The target was a putative zinc ribbon domain-containing protein, with this sequence: MDNTQMKFCQSCAMPLESEELQGTNADGSRNGDYCHYCFVNGNFAKEETMEEMIESCVPFVSKGNPWPDEETARKSMLELFPQLKRWKK

The starting binder was a nanobody of 117 residues: QWQLVESGGGLVQAGGSLRLSCTASGFIDSINLMGWYRQTAGNEREWVAFISKKGNPAYADSVKGRFTISRDNAKNTVYLQMNSLKPEDTAVYYCAALEVDDMLMTWGQGTPVTVSS

Numbering runs sequentially along each chain, without an antibody scheme. All the structures and outcomes here were computed, and none was checked by experiment.

Let's begin with the site. The nanobody's CDR3 and the framework just after it ran alongside the target's N-terminal strand, pairing backbone to backbone with target Thr4, Met6 and Phe8. CDR3 also reached the target's helical residues Leu80 and Gln83. Meanwhile, CDR2 met target Trp67 in a loop and Glu79 in a helix.

We'll compare each mutant with the template, meaning the best design up to that point.

## T106R

The prediction for T106R, in CDR3, was a favorable effect on binding, and this mutant became the template. Binder Thr106 had rested against target Gln5, whereas the longer, positively charged arginine only grazed target Thr4 and Gln5. Such light contacts did not explain the gain.

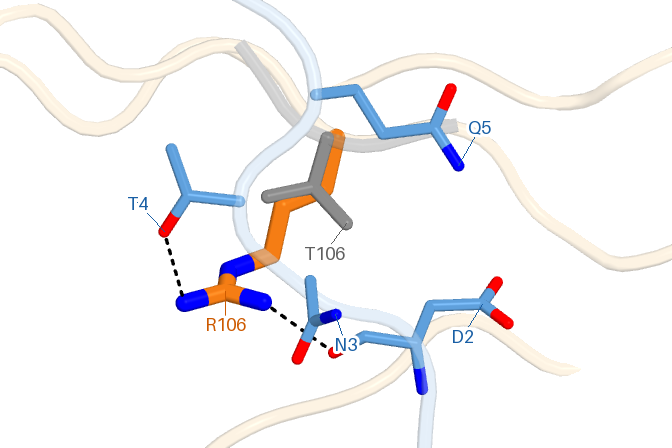
T106R is shown with the old side chain in gray, the new one in orange, and target Asp2, Asn3, Thr4 and Gln5 in blue. Each close-up shows one of several predicted models, with close polar atoms joined by dashes; the text counts only contacts that most of the models share.

## M105F

Relative to the template, M105F in CDR3 was predicted to disfavor complex formation, so methionine stayed. Both residues paired with the backbone of target Met6, and the phenylalanine also leaned on target Phe8. Despite that contact, a rigid ring may have suited the paired strands less well than a flexible chain.

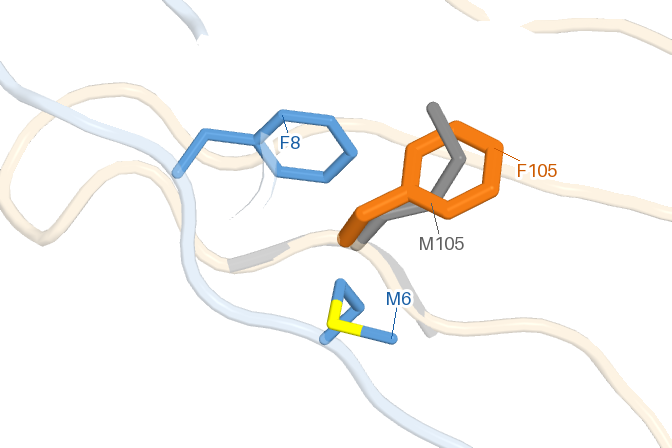
M105F is shown with target Met6 and Phe8.

## L98I

The computed effect of L98I on binding was strongly detrimental. Leu98, in the binder's CDR3, had touched target Leu80, but with isoleucine the nanobody could not be placed with confidence. These side chains are equal in size, so branching next to the backbone was a plausible culprit.

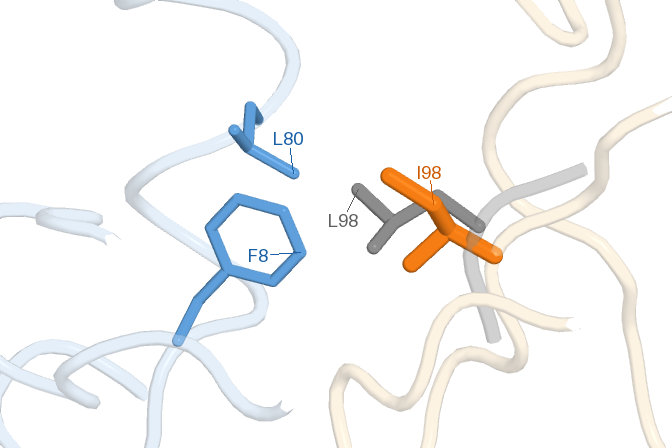
L98I appears beside target Phe8 and Leu80.

## L104N

For L104N, also in CDR3, the binding prediction came out very unfavorable. Binder Leu104 had lain against target Lys7, and the mutant gave no reliable complex to inspect. Leucine can cover the hydrocarbon stretch of a lysine, a job that short, polar asparagine would probably do poorly.

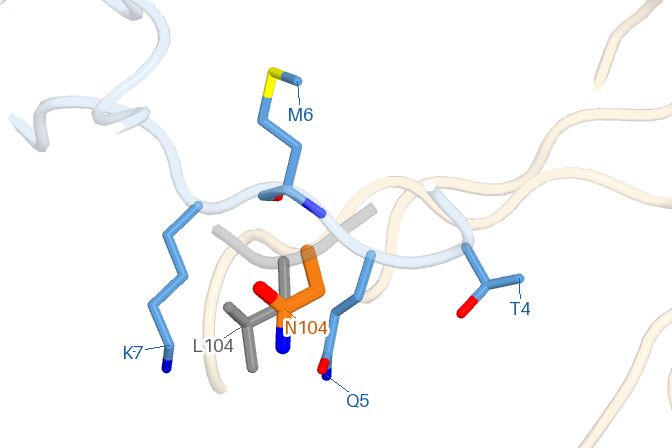
L104N is shown with target Thr4, Gln5, Met6 and Lys7.

## N56I

Compared with the template, N56I in CDR2 was predicted to favor complex formation, and it was carried forward. In the template, binder Asn56 only brushed target Glu79. Isoleucine settled against target Trp67 and Lys75, whose ring and long carbon chain presumably suited a nonpolar partner.

Elsewhere, binder Asn32 and the backbone of binder Lys53 gained hydrogen bonds to target Glu79, and Asn32 also met target Leu80.

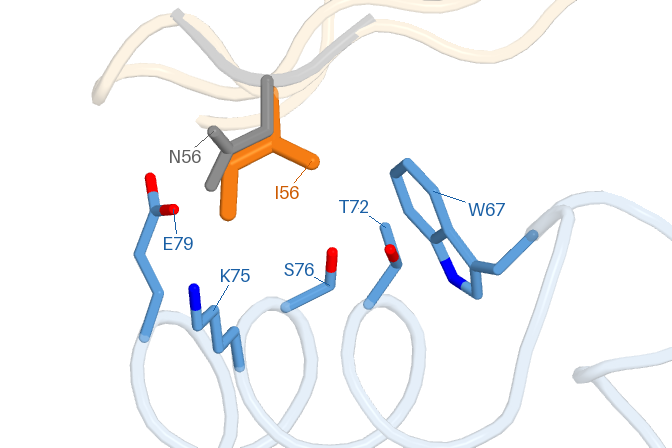
N56I is shown with target Trp67, Thr72, Lys75, Ser76 and Glu79, with the old binder laid onto the new pose.

## A58F

The modelled effect of A58F on binding was severely detrimental. In the binder's CDR2, little Ala58 had nestled against target Pro66 and Trp67. Phenylalanine kept Trp67 but traded Pro66 for target Thr72, Lys75 and Ser76. Binder Asn32 lost target Glu79 and Leu80, and binder Leu33 lost Trp67, suggesting that the extra bulk levered CDR1 away.

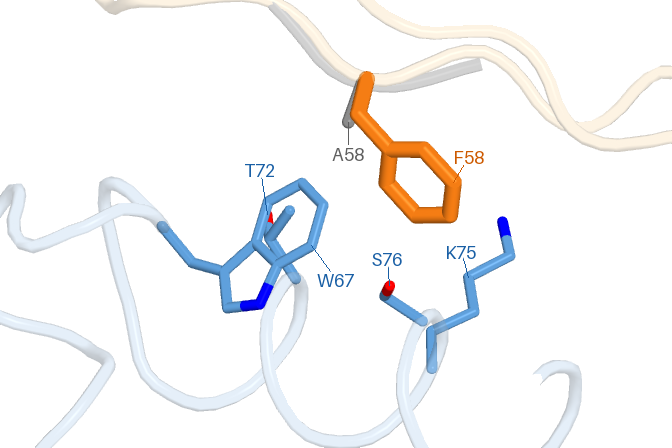
A58F is shown with target Trp67, Thr72, Lys75 and Ser76, with the old binder laid onto the new pose.

## M103V

Back in CDR3, M103V drew a very unfavorable binding prediction. Consider what binder Met103 had been doing: its backbone paired with target Phe8, while it nestled among target Phe8, Gln10, Ala13, Leu80 and Leu84. With valine, no trustworthy arrangement emerged. A short, branched side chain probably could not fill that largely hydrophobic pocket.

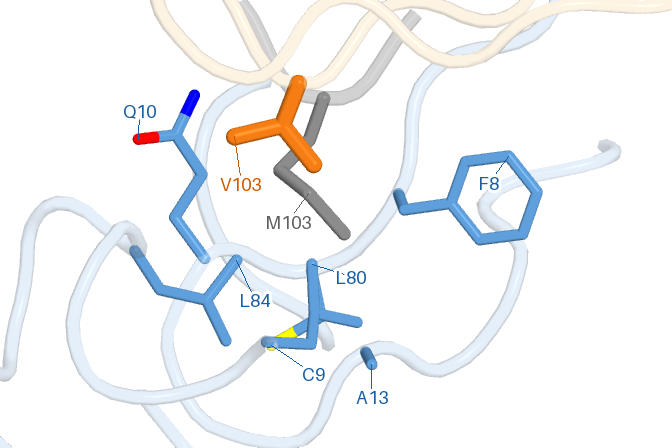
M103V appears among target Phe8, Cys9, Gln10, Ala13, Leu80 and Leu84.

## K54N

Relative to the template, K54N in CDR2 was expected to disfavor complex formation. Asparagine kept the lysine's packing and backbone hydrogen bond with target Glu79 and even added a hydrogen bond, while binder Asn32 lost its own to that glutamate. The new bond may not have made up for removing a positive charge beside an acid.

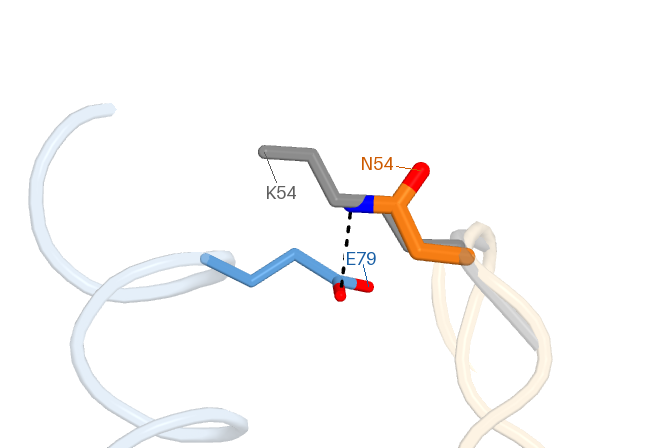
K54N is shown with target Glu79.

## F50W

The predicted effect of F50W, also in CDR2, was highly detrimental to binding. Binder Phe50 had sat on target Pro66, and tryptophan sat on target Trp67 instead. Binder Ile56 lost Trp67, and the hydrogen bonds from binder Asn32 to target Glu79 and from binder Arg45 to the target's Asn3 backbone disappeared. The larger ring may have crowded its neighbors out of position.

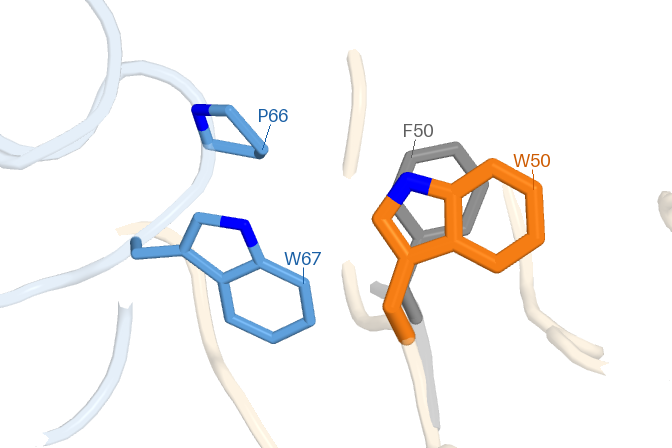
F50W appears beside target Pro66 and Trp67.

## K53N

For K53N in CDR2, the computed effect on binding was very unfavorable. The backbone hydrogen bond to target Glu79 survived, although binder Asn32 lost its bond to that residue. Removing positive charge near the glutamate may again have mattered, but the contacts did not account for so large a drop.

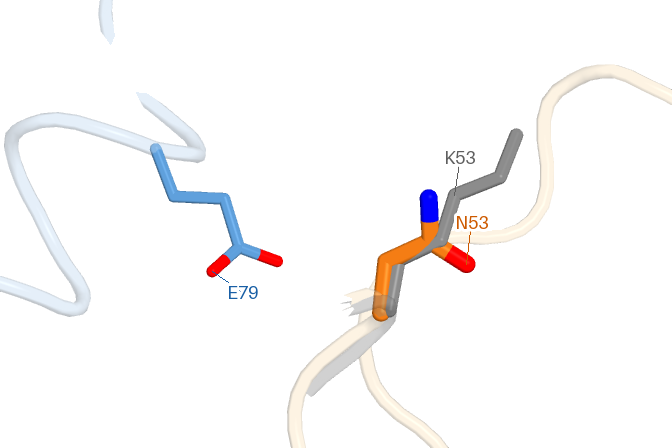
K53N is shown with target Glu79.

## L98M and M103I

Together, L98M and M103I were predicted to disfavor complex formation sharply. In the template, binder Leu98 touched target Phe8, and binder Met103 occupied the pocket between that ring and target Leu80 and Leu84. The double mutant's placement was too uncertain to read. That fitted the idea that position 103 needed a long, unbranched chain, but neither mutation could be blamed alone.

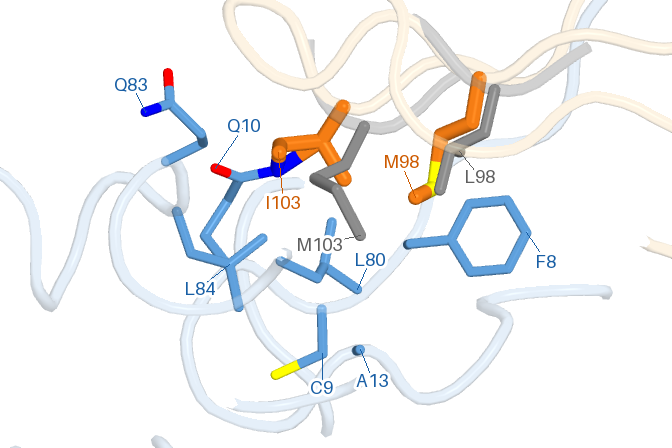
L98M and M103I are shown with target Phe8, Cys9, Gln10, Ala13, Leu80, Gln83 and Leu84.

## N32S

The modelled effect of N32S, in CDR1, on binding was about neutral, and the template stayed. Binder Asn32 had hydrogen-bonded to target Glu79 and rested on target Leu80, while serine merely skimmed Leu80. Notice that the bond therefore looked dispensable, so its loss alone was unlikely to explain the earlier setbacks.

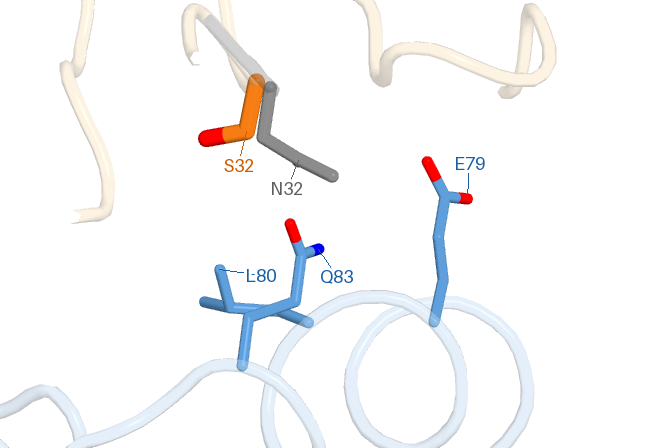
N32S appears with target Glu79, Leu80 and Gln83.

## L104K

The prediction for L104K was a strongly unfavorable effect on binding. Binder Leu104 had spanned target Gln5 and Lys7, and lysine kept only Lys7, putting like charges together. Binder Asn32, Arg45 and Met103 also lost contacts with target Glu79, Asn3 and Ala13, respectively. Repulsion may have contributed, but since neutral asparagine also fared badly, the simpler inference was a preference for a nonpolar side chain.

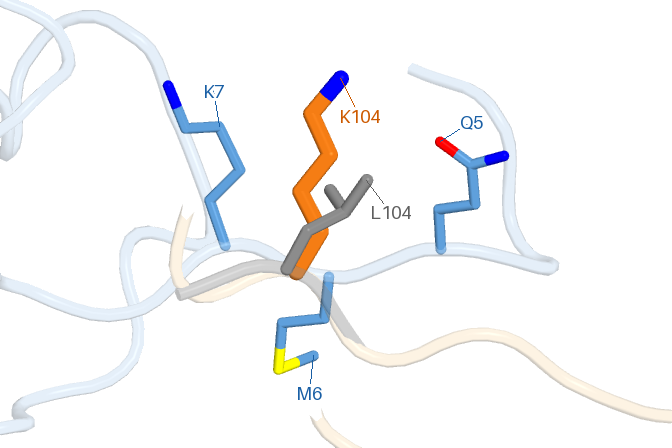
L104K is shown with target Gln5, Met6 and Lys7.

## I56T

Against the template, I56T was computed to disfavor complex formation heavily. Where binder Ile56 had pressed on target Trp67 and Lys75, threonine made only glancing contact with target Thr72, Lys75, Ser76 and Glu79. Binder Asn32 also lost its bond to Glu79. Threonine branches like isoleucine but is smaller and polar, which pointed to nonpolar surface as the useful feature.

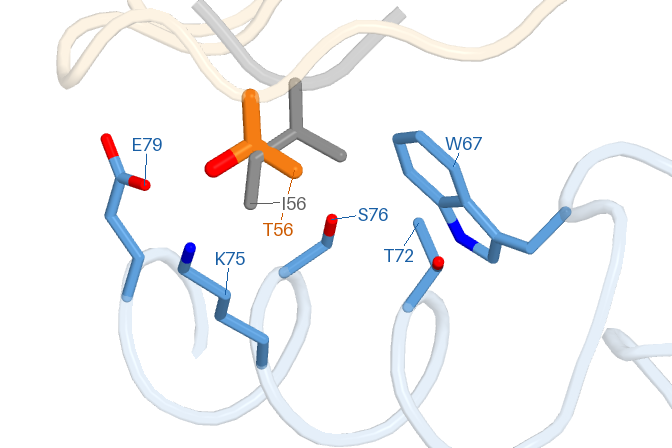
I56T appears with target Trp67, Thr72, Lys75, Ser76 and Glu79.

## D101Y

The expected effect of D101Y, in CDR3, on binding was essentially neutral, so it was not carried forward. Binder Asp101 had scarcely reached target Gln10. Tyrosine made a backbone hydrogen bond there, and binder Val100 gained contact with target Leu80. A backbone bond needs no particular side chain, which may explain the tolerance.

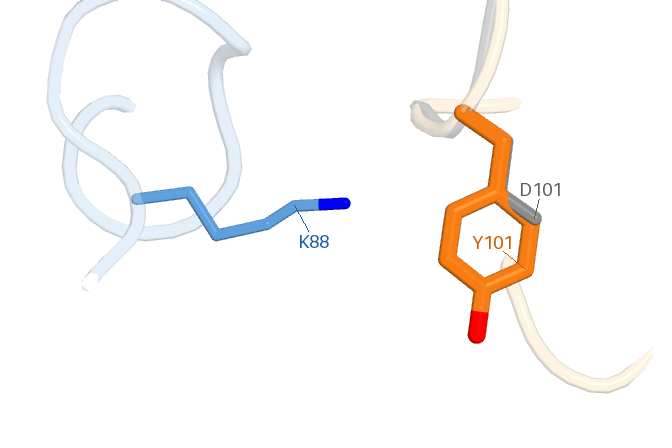
D101Y is shown with target Lys88.

## N32H and P57K

The joint prediction for N32H in CDR1 and P57K in CDR2 was favorable for binding, and both entered the template. Binder His32 lay against target Glu79 and Leu80, without the asparagine's hydrogen bond. Binder Lys57, like the proline, only brushed target Trp67, and it also grazed target Pro68. Binder Asp102 lost a backbone hydrogen bond to target Gln10.

The histidine's broader face could have helped, as could a freer backbone at position 57, but neither mutation was tested alone.

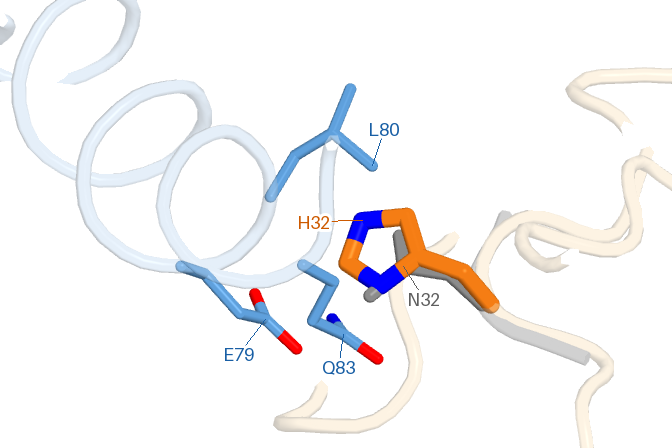
N32H is shown with target Glu79, Leu80 and Gln83.

## L98V

Relative to that template, L98V was predicted to disfavor complex formation, so leucine stayed. Valine still touched target Phe8, and binder Met105 gained packing against target Met6. However, binder Met103 lost target Ala13, and binder Arg45 and Trp107 lost their hydrogen bonds to the backbone of target Asn3 and Thr4. As with isoleucine, branching near the backbone may have disturbed how CDR3 sat.

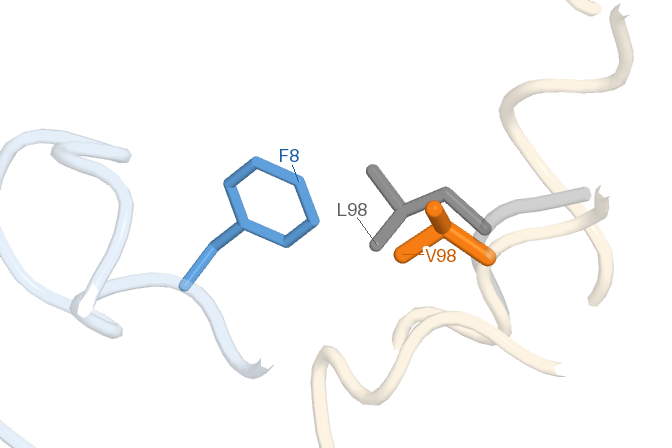
L98V appears beside target Phe8.

## The design and its lessons

The best design overall carried N32H, N56I, P57K and T106R, and its predicted binding ranked far above that of the start.

Here is its sequence: QWQLVESGGGLVQAGGSLRLSCTASGFIDSIHLMGWYRQTAGNEREWVAFISKKGIKAYADSVKGRFTISRDNAKNTVYLQMNSLKPEDTAVYYCAALEVDDMLMRWGQGTPVTVSS

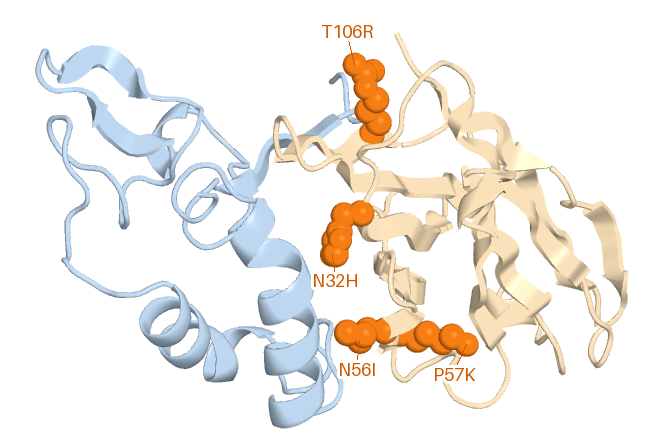
The whole final complex is shown with the target in pale blue, the binder in pale orange, and the side chains that differ from the start as orange spheres.

So what did this target want from a binder? First, the predictions favored backbone pairing of binder Met103, Met105 and Trp107 with target Phe8, Met6 and Thr4, supported by nonpolar side chains of the appropriate shape. On the binder, that meant a long methionine in the pocket at 103, leucines at 98 and 104, and methionine over phenylalanine at 105.

Second, they favored a snug hydrophobic fit around target Pro66 and Trp67, supplied by binder Phe50, Ile56 and a small Ala58. Third, they favored surrounding target Glu79 with a hydrogen bond from binder Ser52 and the positive charges of binder Lys53 and Lys54. Arginine was preferred to threonine at binder position 106, histidine at 32 and lysine at 57 helped as a pair, and 101 tolerated tyrosine.

Finally, the predictions argued against giving the binder branching next to the backbone at 98 or 103, polar residues at 56 or 104, or bulkier side chains at 50 or 58, even where those made new contacts.